# Reading a nanobody interface with ribosomal protein bL9, mutation by mutation

Our target was the large ribosomal subunit protein bL9 from an Actinomycetes bacterium.

Target sequence: MPDAVLLQDVAGVGSKGSVVAVSKGYLRNYLVPRKLAQPATKSSLAVAEQAVASQAAAKAQIAVHSAELAELLGNTTLTISRQAGDDGRLFGSVTNADVAEAIKEARGVDLDRRKIKLDEPIKQTGTFMVELELEGGVAATVKTMVVAQ

Starting nanobody, numbered sequentially along its chain: QVQLVESGGGSVQAGGSLRLSCAASGSISEISTLGWFRQAPGKEREGVAALVLAFGRAYYANSVKGRFTVSLDNAKNTVYLQMNSLKPEDTALYYCAASTGITYNFFAEEYYRYWGQGTQVTVSA

Folding the sequences together gives this model.
């Protein structure tokens, strides 16, 4: 059974960039025509190794960037003003989108709102430690003060 | 308003070195990220390197990592791109760019607001 280098994830066969043993017919008639794999040669294996290394290096840069962002956000206090009653209840709420916008305004950081872990919108004034999950699984928190207008 | 002016381009043989400069002027206190981009003939412009000022951290495209180094001279408001072990594939028009924001897409040109006019680098085989 010839070796092949996968060009994409193939269910039941392997992950992108891996070397797999497959039948000659499966490789020639299914995988190659669909650009899912190519025959393992010295050249194709070298290209696959470089692609894996490139992907690993890019992931490492993202992890370093997330660690720096987590430190920046950990030293940041957001202030969000809302109309509230005398008891501190908001007439509306503060959502993860509102927190993302406050982060952008405070530090110029563009974050996907889905990275902000609010199970429920904030409905009262107070100080909240809002959790985020940054790229690479890096946890961060940002102190968020919700104040009455 | 931020103005960026590149210099230091030229022609070199493969294996040679060049240092590009990007002098920044104007409202430079607004800058959070400085980037280097390049455009080879017939190709899309691509990010090469980025420096996030708040972190003092440089990031590189894989094609240039280990060969290119970004540095900053705060006294001269100038960012440098040191290019070593140059290859014919590095032939391109090189641009300096600046952004007021910090993003994960630090090689995506749409996040950069200010651009220089470019300096040509030609690497002979």
């Amino acid at each position: 059974m010839p070796d092949a280098v996968l060009l994409q994830d193939v269910a039941g066969v392997g992950s992108k960039g891996s070397v797999v043993a497959v039948s000659k017919g499966y490789l020639r008639n299914y995988l190659v025509p669909r650009k899912l794999a190519q025959p393992a040669t010295k050249s194709s294996l070298a290209v696959a190794e470089q692609a894996v290394a490139s992907q690993a290096a890019a992931k490492a840069q993202i992890a370093v960037h997330s660690a720096e962002l987590a430190e920046l956000l950990g030293n940041t206090t957001l202030t969000i003003s809302r109309q509230a009653g005398d008891d501190g209840r908001l007439f509306g709420s503060v959502t993860n989108a509102d927190v993302a916008e406050a982060i952008k305004e405070a530090r110029g950081v563009d974050l996907d709102r889905r990275k902000i872990k609010l199970d429920e919108p904030i409905k009262q004034t107070g100080t909240f430690m809002v959790e985020l999950e940054l790229e690479g699984g890096v946890a961060a928190t940002v102190k968020t003060m919700v104040v009455a207008q | 308003q931020v103005q960026l002016v590149e210099s230091g381009g030229g022609s070199v043989q493969a294996g040679g070195s060049l240092r590009l400069s990007c002098a920044a002027s104007g409202s430079i206190s607004e800058i959070s990220t400085l980037g280097w981009f390049r455009q080879a003939p017939g190709k899309e412009r691509e990010g090469v390197a980025a420096l996030v000022l708040a972190f003092g951290r440089a990031y590189y495209a894989n094609s240039v990592k280990g060969r290119f180094t970004v540095s900053l001279d705060n006294a001269k408001n100038t960012v440098y791109l040191q290019m070593n072990s140059l290859k014919p594939e590095d032939t391109a028009l090189y641009y300096c760019a600046a952004s007021t924001g910090i993003t994960y897409n630090f090689f995506a040109e749409e996040y950069y607001r200010y651009w220089g006019q470019g300096t040509q680098v030609t690497v002979s085989a």

All the structures and binding effects here were predicted by a model, and experiments might tell a different story.

## Trial 1: R57F and I102D

We began with two binder mutations, R57F and I102D, and predicted affinity decreased sharply. In CDR2, Arg57 had rested against target Val64 and formed a salt bridge with Glu68. In CDR3, Ile102 had leaned on target Val109 while its backbone hydrogen-bonded to those of Gly108 and Asp110.

The model could not place the variant reliably, so we had only chemistry to go on. Phenylalanine could make no salt bridge, and aspartate brought a charge to a hydrophobic contact. Either might have done the damage, and the starting design stayed.

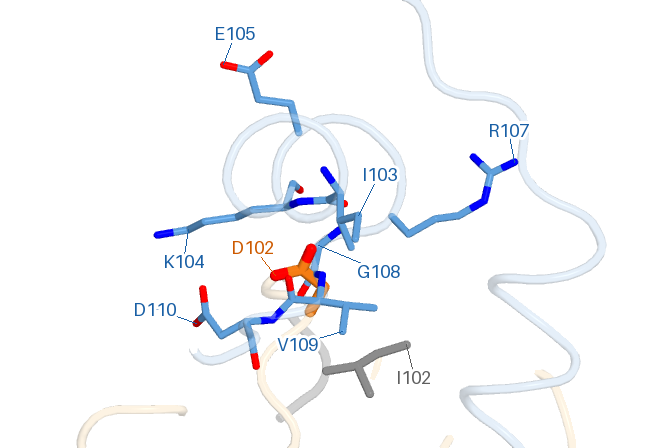
I102D, overlaid on the earlier pose near target Gly108, Val109 and Asp110, with the old side chain gray, the new one orange and target residues blue. Throughout, dashed lines are the polar contacts of just the one model drawn; the discussion ignores those that don't recur across predictions.

## Trial 2: G101Y

Next came G101Y in CDR3, which was far superior to the starting design by the score. Gly101, having no side chain, had only grazed target Gly108. Tyrosine lay against both Gly108 and the target's Lys104, so its ring probably helped by covering surface that glycine had left bare. This became the best design so far, and Tyr101 was carried forward.

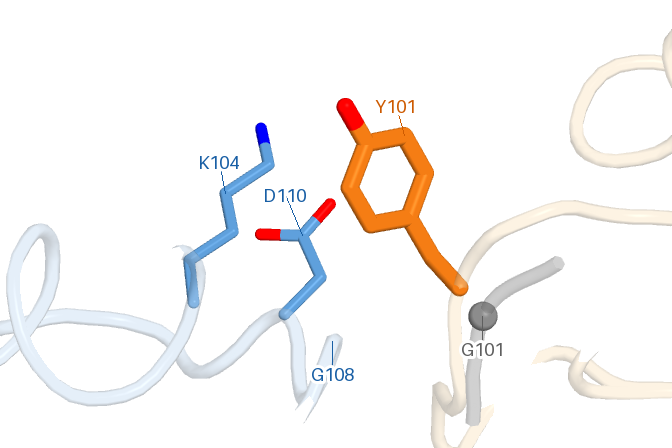
G101Y beside target Lys104, Gly108 and Asp110.

## Trial 3: F106Y

With F106Y, the nanobody was much less likely to bind, by the model, than the best design so far. Its Phe106 had touched Ile62 and His65 on a target helix, whereas tyrosine kept only His65. How could one hydroxyl matter so much? Perhaps a polar tip was hard to accommodate beside the hydrophobic isoleucine. Phe106 was retained.

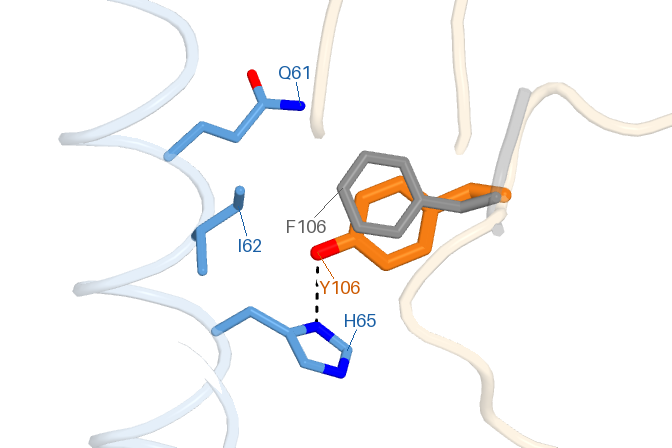
F106Y with target Gln61, Ile62 and His65.

## Trial 4: T100P and I102M

The pair T100P and I102M proved inferior by the score and was dropped. Pro100 brushed target Gly108, just as threonine had. Met102 kept target Val109, reached Leu69 and Leu72, and made a backbone hydrogen bond to His65, which the binder's Val52 now touched too. But the backbone bond to target Asp110 disappeared.

Notice that extra contacts did not make a better design. The lost bond may have outweighed them, or proline may have strained the loop.

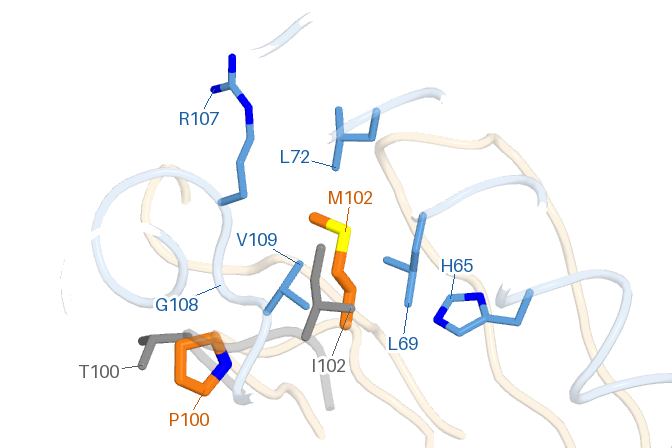
I102M and T100P near target His65, Leu69, Leu72, Gly108 and Val109.

## Trial 5: Y111K

Predicted affinity stayed about level with Y111K. The binder's Tyr111 had made no lasting contact, and lysine only skimmed target Asp110. You might have expected the opposite charges to help, but such a glancing encounter presumably offered little. The mutation was not adopted.

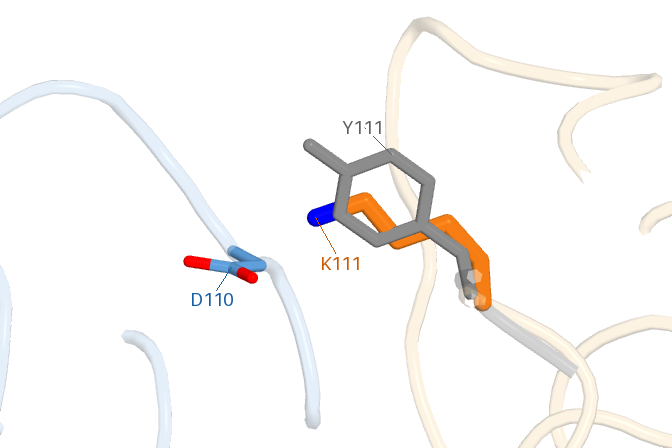
Y111K and target Asp110.

## Trial 6: Y104F and F107L

When Y104F and F107L came together, predicted affinity decreased steeply, and neither was kept. The binder's Tyr104 had nestled among target Ile62, His65, Ser66, Leu69 and Glu135, hydrogen-bonding to Ser66 and the Glu135 backbone. Phenylalanine occupied much the same site, trading Ile62 for Leu134, but made neither bond.

Binder position 107 had no stable contact before or after, and a new hydrogen bond from binder Asn62 to target Ser54 did not rescue the pair.

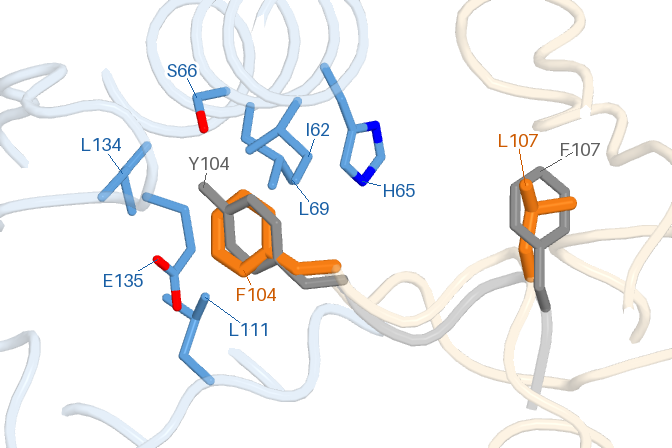
Y104F and F107L, with target residues including Ser66, Leu69, Leu134 and Glu135.

## Trial 7: Y104F

Then we saw Y104F alone, and it was inferior by the score to the best design so far. The ring had plenty of company, including target Leu69, Leu111 and Leu134, and binder Arg57 added packing against target Glu68. Yet the bonds to target Ser66 and Glu135 were missing again, which suggested that the hydroxyl mattered. Tyr104 stayed.

The milder loss also implied that F107L had added to the cost in the previous trial, for reasons the contacts did not reveal.

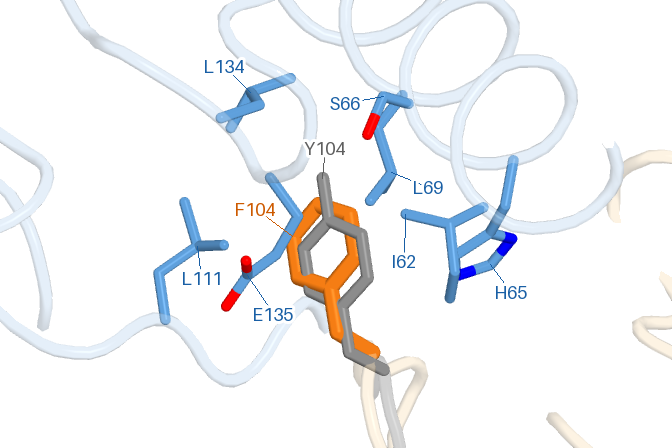
Y104F among target Ser66, Leu69, Leu111, Leu134 and Glu135.

## Trial 8: Y59V and Y101N

Combining Y59V with Y101N made binding far less likely, by the model. Tyr59 in CDR2 had lain along target Gln61 and His65, hydrogen-bonding to the histidine, while the shorter valine reached only Gln61. Asn101 scarcely met target Lys104 and Gly108.

The framework let go as well: binder Tyr60 lost its backbone bond to target Gln61, and binder Asn62 lost its hold on target Ser54. Shrinking both tyrosines apparently loosened separate parts of the interface, though we could not divide the blame. Both tyrosines remained.

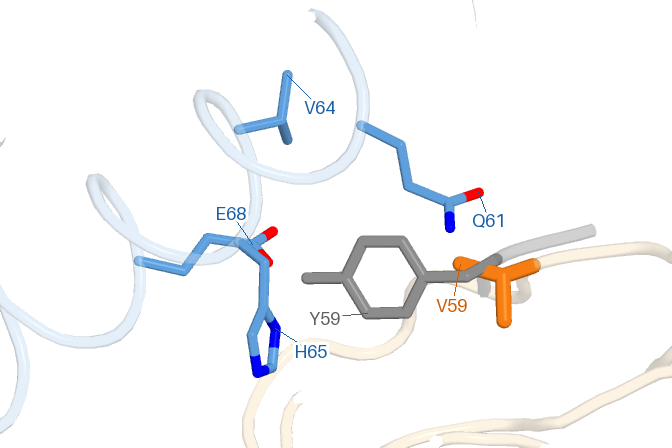
Y59V facing target Gln61, Val64, His65 and Glu68.

## Trial 9: Y101N and Y104H

Y101N appeared again, now with Y104H, and predicted affinity decreased. Asn101 sat against target Asp110 instead of Lys104 and Gly108. The binder's His104 touched target Leu111 and hydrogen-bonded to Glu135, but gave up the helix contacts, including the bond to Ser66. Either shift could have been costly, and the pair was set aside.

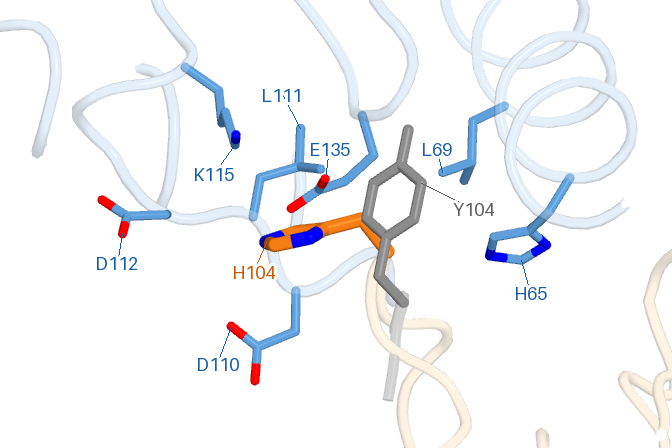
Y104H near target His65, Leu69, Leu111 and Glu135.

## Trial 10: Y101H

Y101H left the nanobody about as likely to bind, by the model, as the best design so far. Histidine covered target Lys104 and Gly108 much as tyrosine had. That suggested this patch welcomed a flat ring without needing tyrosine in particular. With no clear gain, Tyr101 stayed.

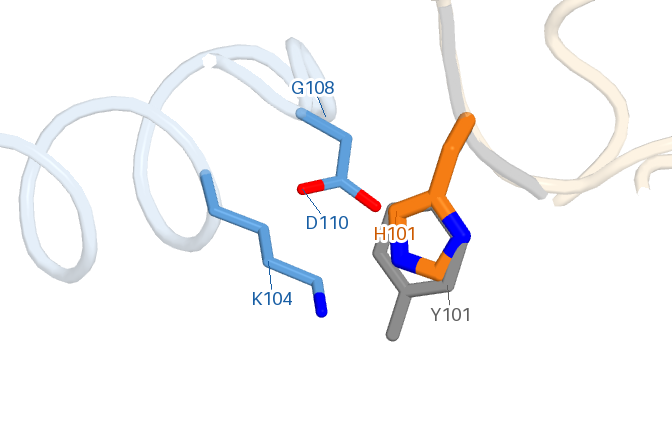
Y101H alongside target Lys104, Gly108 and Asp110.

## Trial 11: Y101W and I102S

The neighbouring mutations Y101W and I102S were far inferior by the score and went no further. No dependable bound structure emerged, so we had no new contacts to inspect. The original residues had held the target loop from Gly108 to Asp110. Tryptophan may have been too bulky there, or serine too small and polar to replace isoleucine against target Val109.

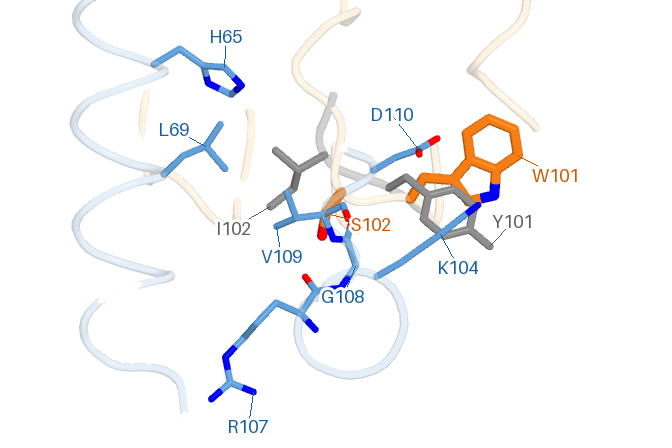
I102S and Y101W, overlaid on the earlier pose near target Lys104, Gly108, Val109 and Asp110.

## Trial 12: R57P and Y104L

A large decrease in predicted affinity followed R57P and Y104L, and the binder's placement became uncertain. Proline could not reproduce arginine's salt bridge to target Glu68, and might also have distorted CDR2. Leucine had no polar group to offer target Ser66 or the Glu135 backbone. Both were plausible causes, and both were discarded.

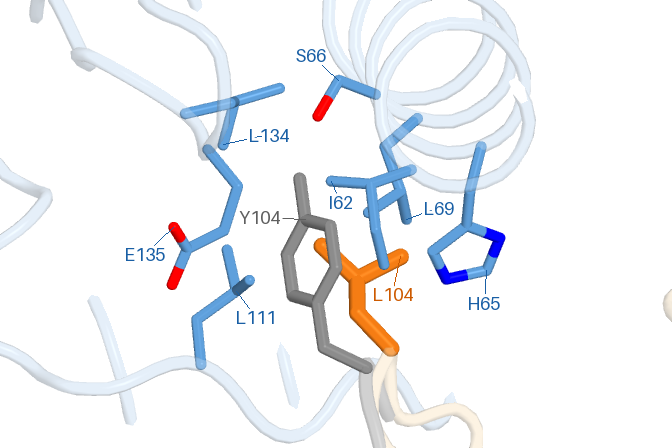
Y104L, overlaid on the earlier pose among target His65, Ser66, Leu69 and Glu135.

## Trial 13: R57K and F106L

R57K with F106L was much less likely to bind, by the model, and was rejected. Lysine preserved the charge that had faced target Glu68, and leucine the hydrophobic character that had met target Ile62 and His65. Even so, the model found no convincing arrangement for the complex. Shape apparently mattered at one or both positions.

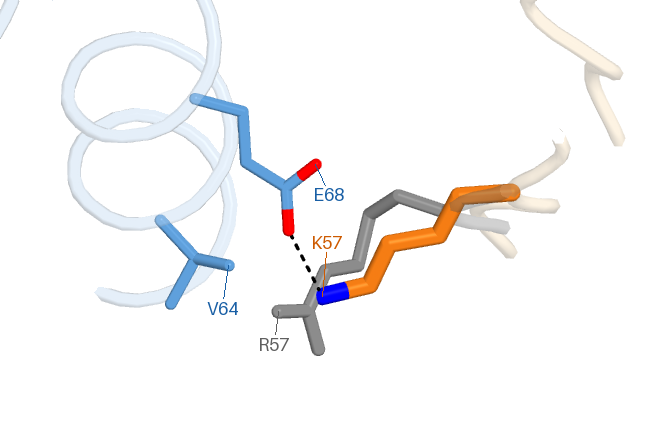
R57K with target Val64 and Glu68.

## Trial 14: Y101H and Y104W

By the score, Y101H plus Y104W was inferior to the best design so far, which stood unchanged. His101 kept target Lys104 and Gly108 and added Asp110. The binder's Trp104, however, touched only target Glu135 and made neither of tyrosine's hydrogen bonds. Since Y101H alone had been about neutral, suspicion fell on tryptophan, whose larger ring probably fitted the site poorly.

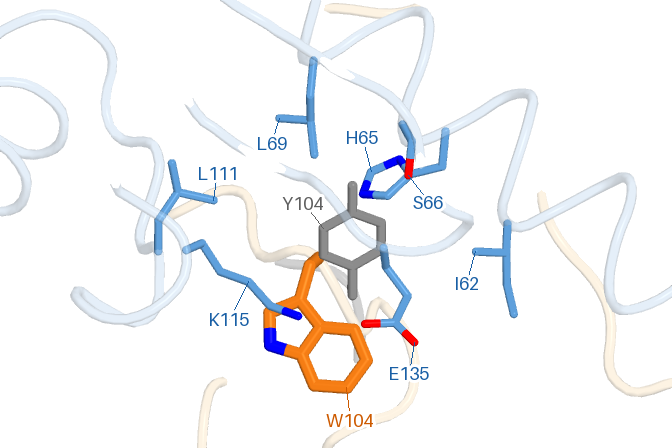
Y104W near target His65, Ser66, Leu69 and Glu135.

## Trial 15: R57K and Y101H

Pairing R57K with Y101H decreased predicted affinity greatly and left no trustworthy pose. Here we had a useful comparison: the histidine had been tolerated alone, so lysine was the likely cause, at least in this combination. Arginine's longer reach and broad guanidinium group may have been needed to engage target Glu68 while lying across Val64. Neither mutation was carried forward.

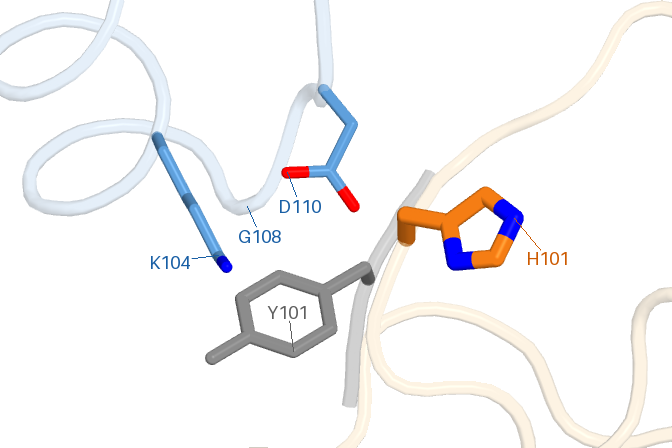
Y101H with target Lys104, Gly108 and Asp110.

## Trial 16: A54R and Y104Q

A54R arrived with Y104Q, and predicted affinity increased. In CDR2, Ala54 had made no consistent contact, whereas arginine reached target Leu72, despite coming near the like charge of target Arg107. The binder's Gln104 surrendered the ring's packing along the helix, but kept the hydrogen bonds to target Ser66 and the Glu135 backbone, and rested against Leu134 and Glu135. Elsewhere, binder Arg57 gained packing against target Glu68, and binder Asn62 lost its bond to the backbone of target Ser54.

So position 104 seemed to need those polar links more than a ring, although neither mutation could claim the gain alone. Both were carried forward in the new best design so far.

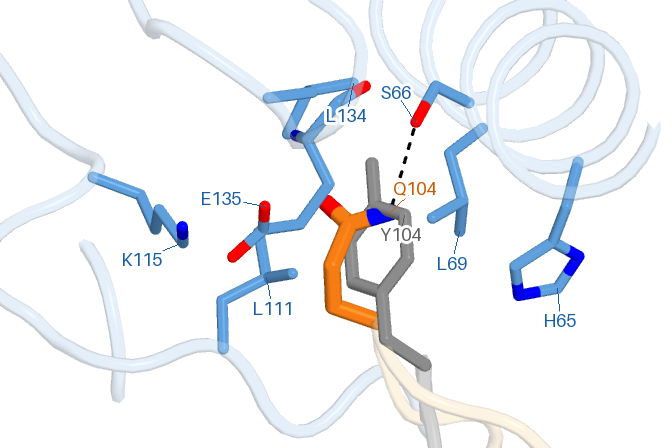
Y104Q among target Ser66, Leu134 and Glu135.

## Trial 17: F55Y and I102L

Against that design, F55Y with I102L was far inferior by the score. The binder's Phe55 had spanned target His65, Glu68, Leu69 and Leu72, while tyrosine held only Glu68, hydrogen-bonding to its backbone. Leu102 kept isoleucine's contacts and added target His65 and Leu69, and binder Val52 also met His65.

Meanwhile, binder Tyr59 and Gln104 lost their hydrogen bonds to target His65 and Ser66, respectively. The pair seemed to have unsettled the grip on the helix, and it was dropped.

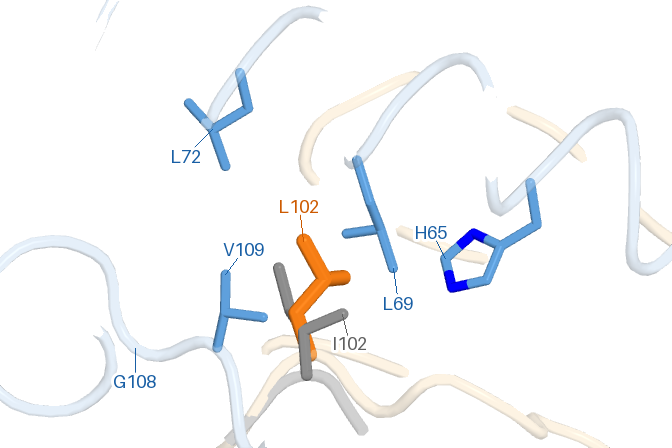
I102L near target His65, Leu69, Gly108 and Val109.

## Trial 18: F55L

F55L on its own made the nanobody far less likely to bind, by the model. Leucine retained only target Glu68, losing His65, Leu69 and Leu72. Binder Arg57 also came away from target Val64, and Gln104 lost its bond to target Ser66. Gains elsewhere, including a hydrogen bond from binder Arg54 to the backbone of target Arg107, did not compensate. Hydrophobicity alone was apparently no substitute for the broad ring, and Phe55 stayed.

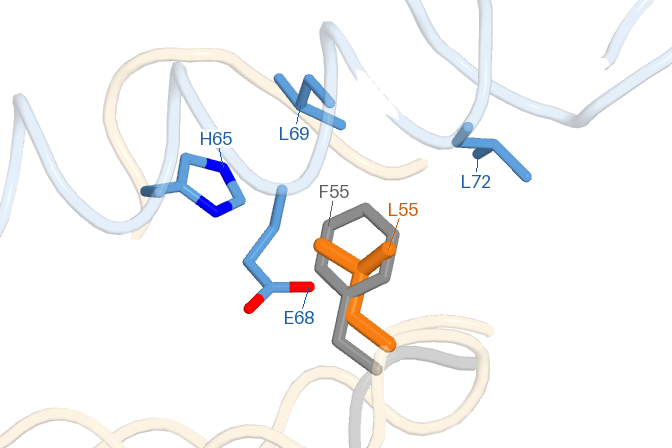
F55L facing target His65, Glu68, Leu69 and Leu72.

## What this target wanted from a binder

The overall best design came from trial 16. It carried A54R, G101Y and Y104Q, and was far superior to the start by the score.

Final sequence: QVQLVESGGGSVQAGGSLRLSCAASGSISEISTLGWFRQAPGKEREGVAALVLRFGRAYYANSVKGRFTVSLDNAKNTVYLQMNSLKPEDTALYYCAASTYITQNFFAEEYYRYWGQGTQVTVSA

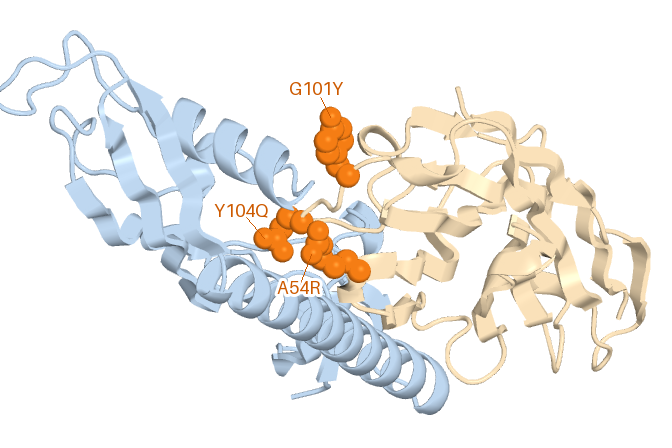
The whole final complex, with the target pale blue, the binder pale orange and the side chains that differ from the start as orange spheres.

So what did the predictions favor? Along the target helix around His65, they favored phenylalanines at binder positions 55 and 106, and arginine at 57 for the salt bridge to target Glu68. Binder Tyr59 added packing and a hydrogen bond there, and Arg54 reached target Leu72, though neither position was tested alone.

At the target's Gly108 to Asp110 loop, they favored a tyrosine or histidine ring at binder position 101, beside Ile102 and its backbone hydrogen bonds. At binder position 104, they favored a side chain that linked target Ser66 to the Glu135 backbone, as glutamine and tyrosine did.

The changes to avoid, by these predictions, were those that removed these polar links, added a hydroxyl at 106 or took the ring from 55. Every variant replacing Arg57 or Ile102 also fared worse, though always alongside another mutation. Even conservative swaps could be costly, and extra hydrophobic contacts did not make up for losing well-placed hydrogen bonds.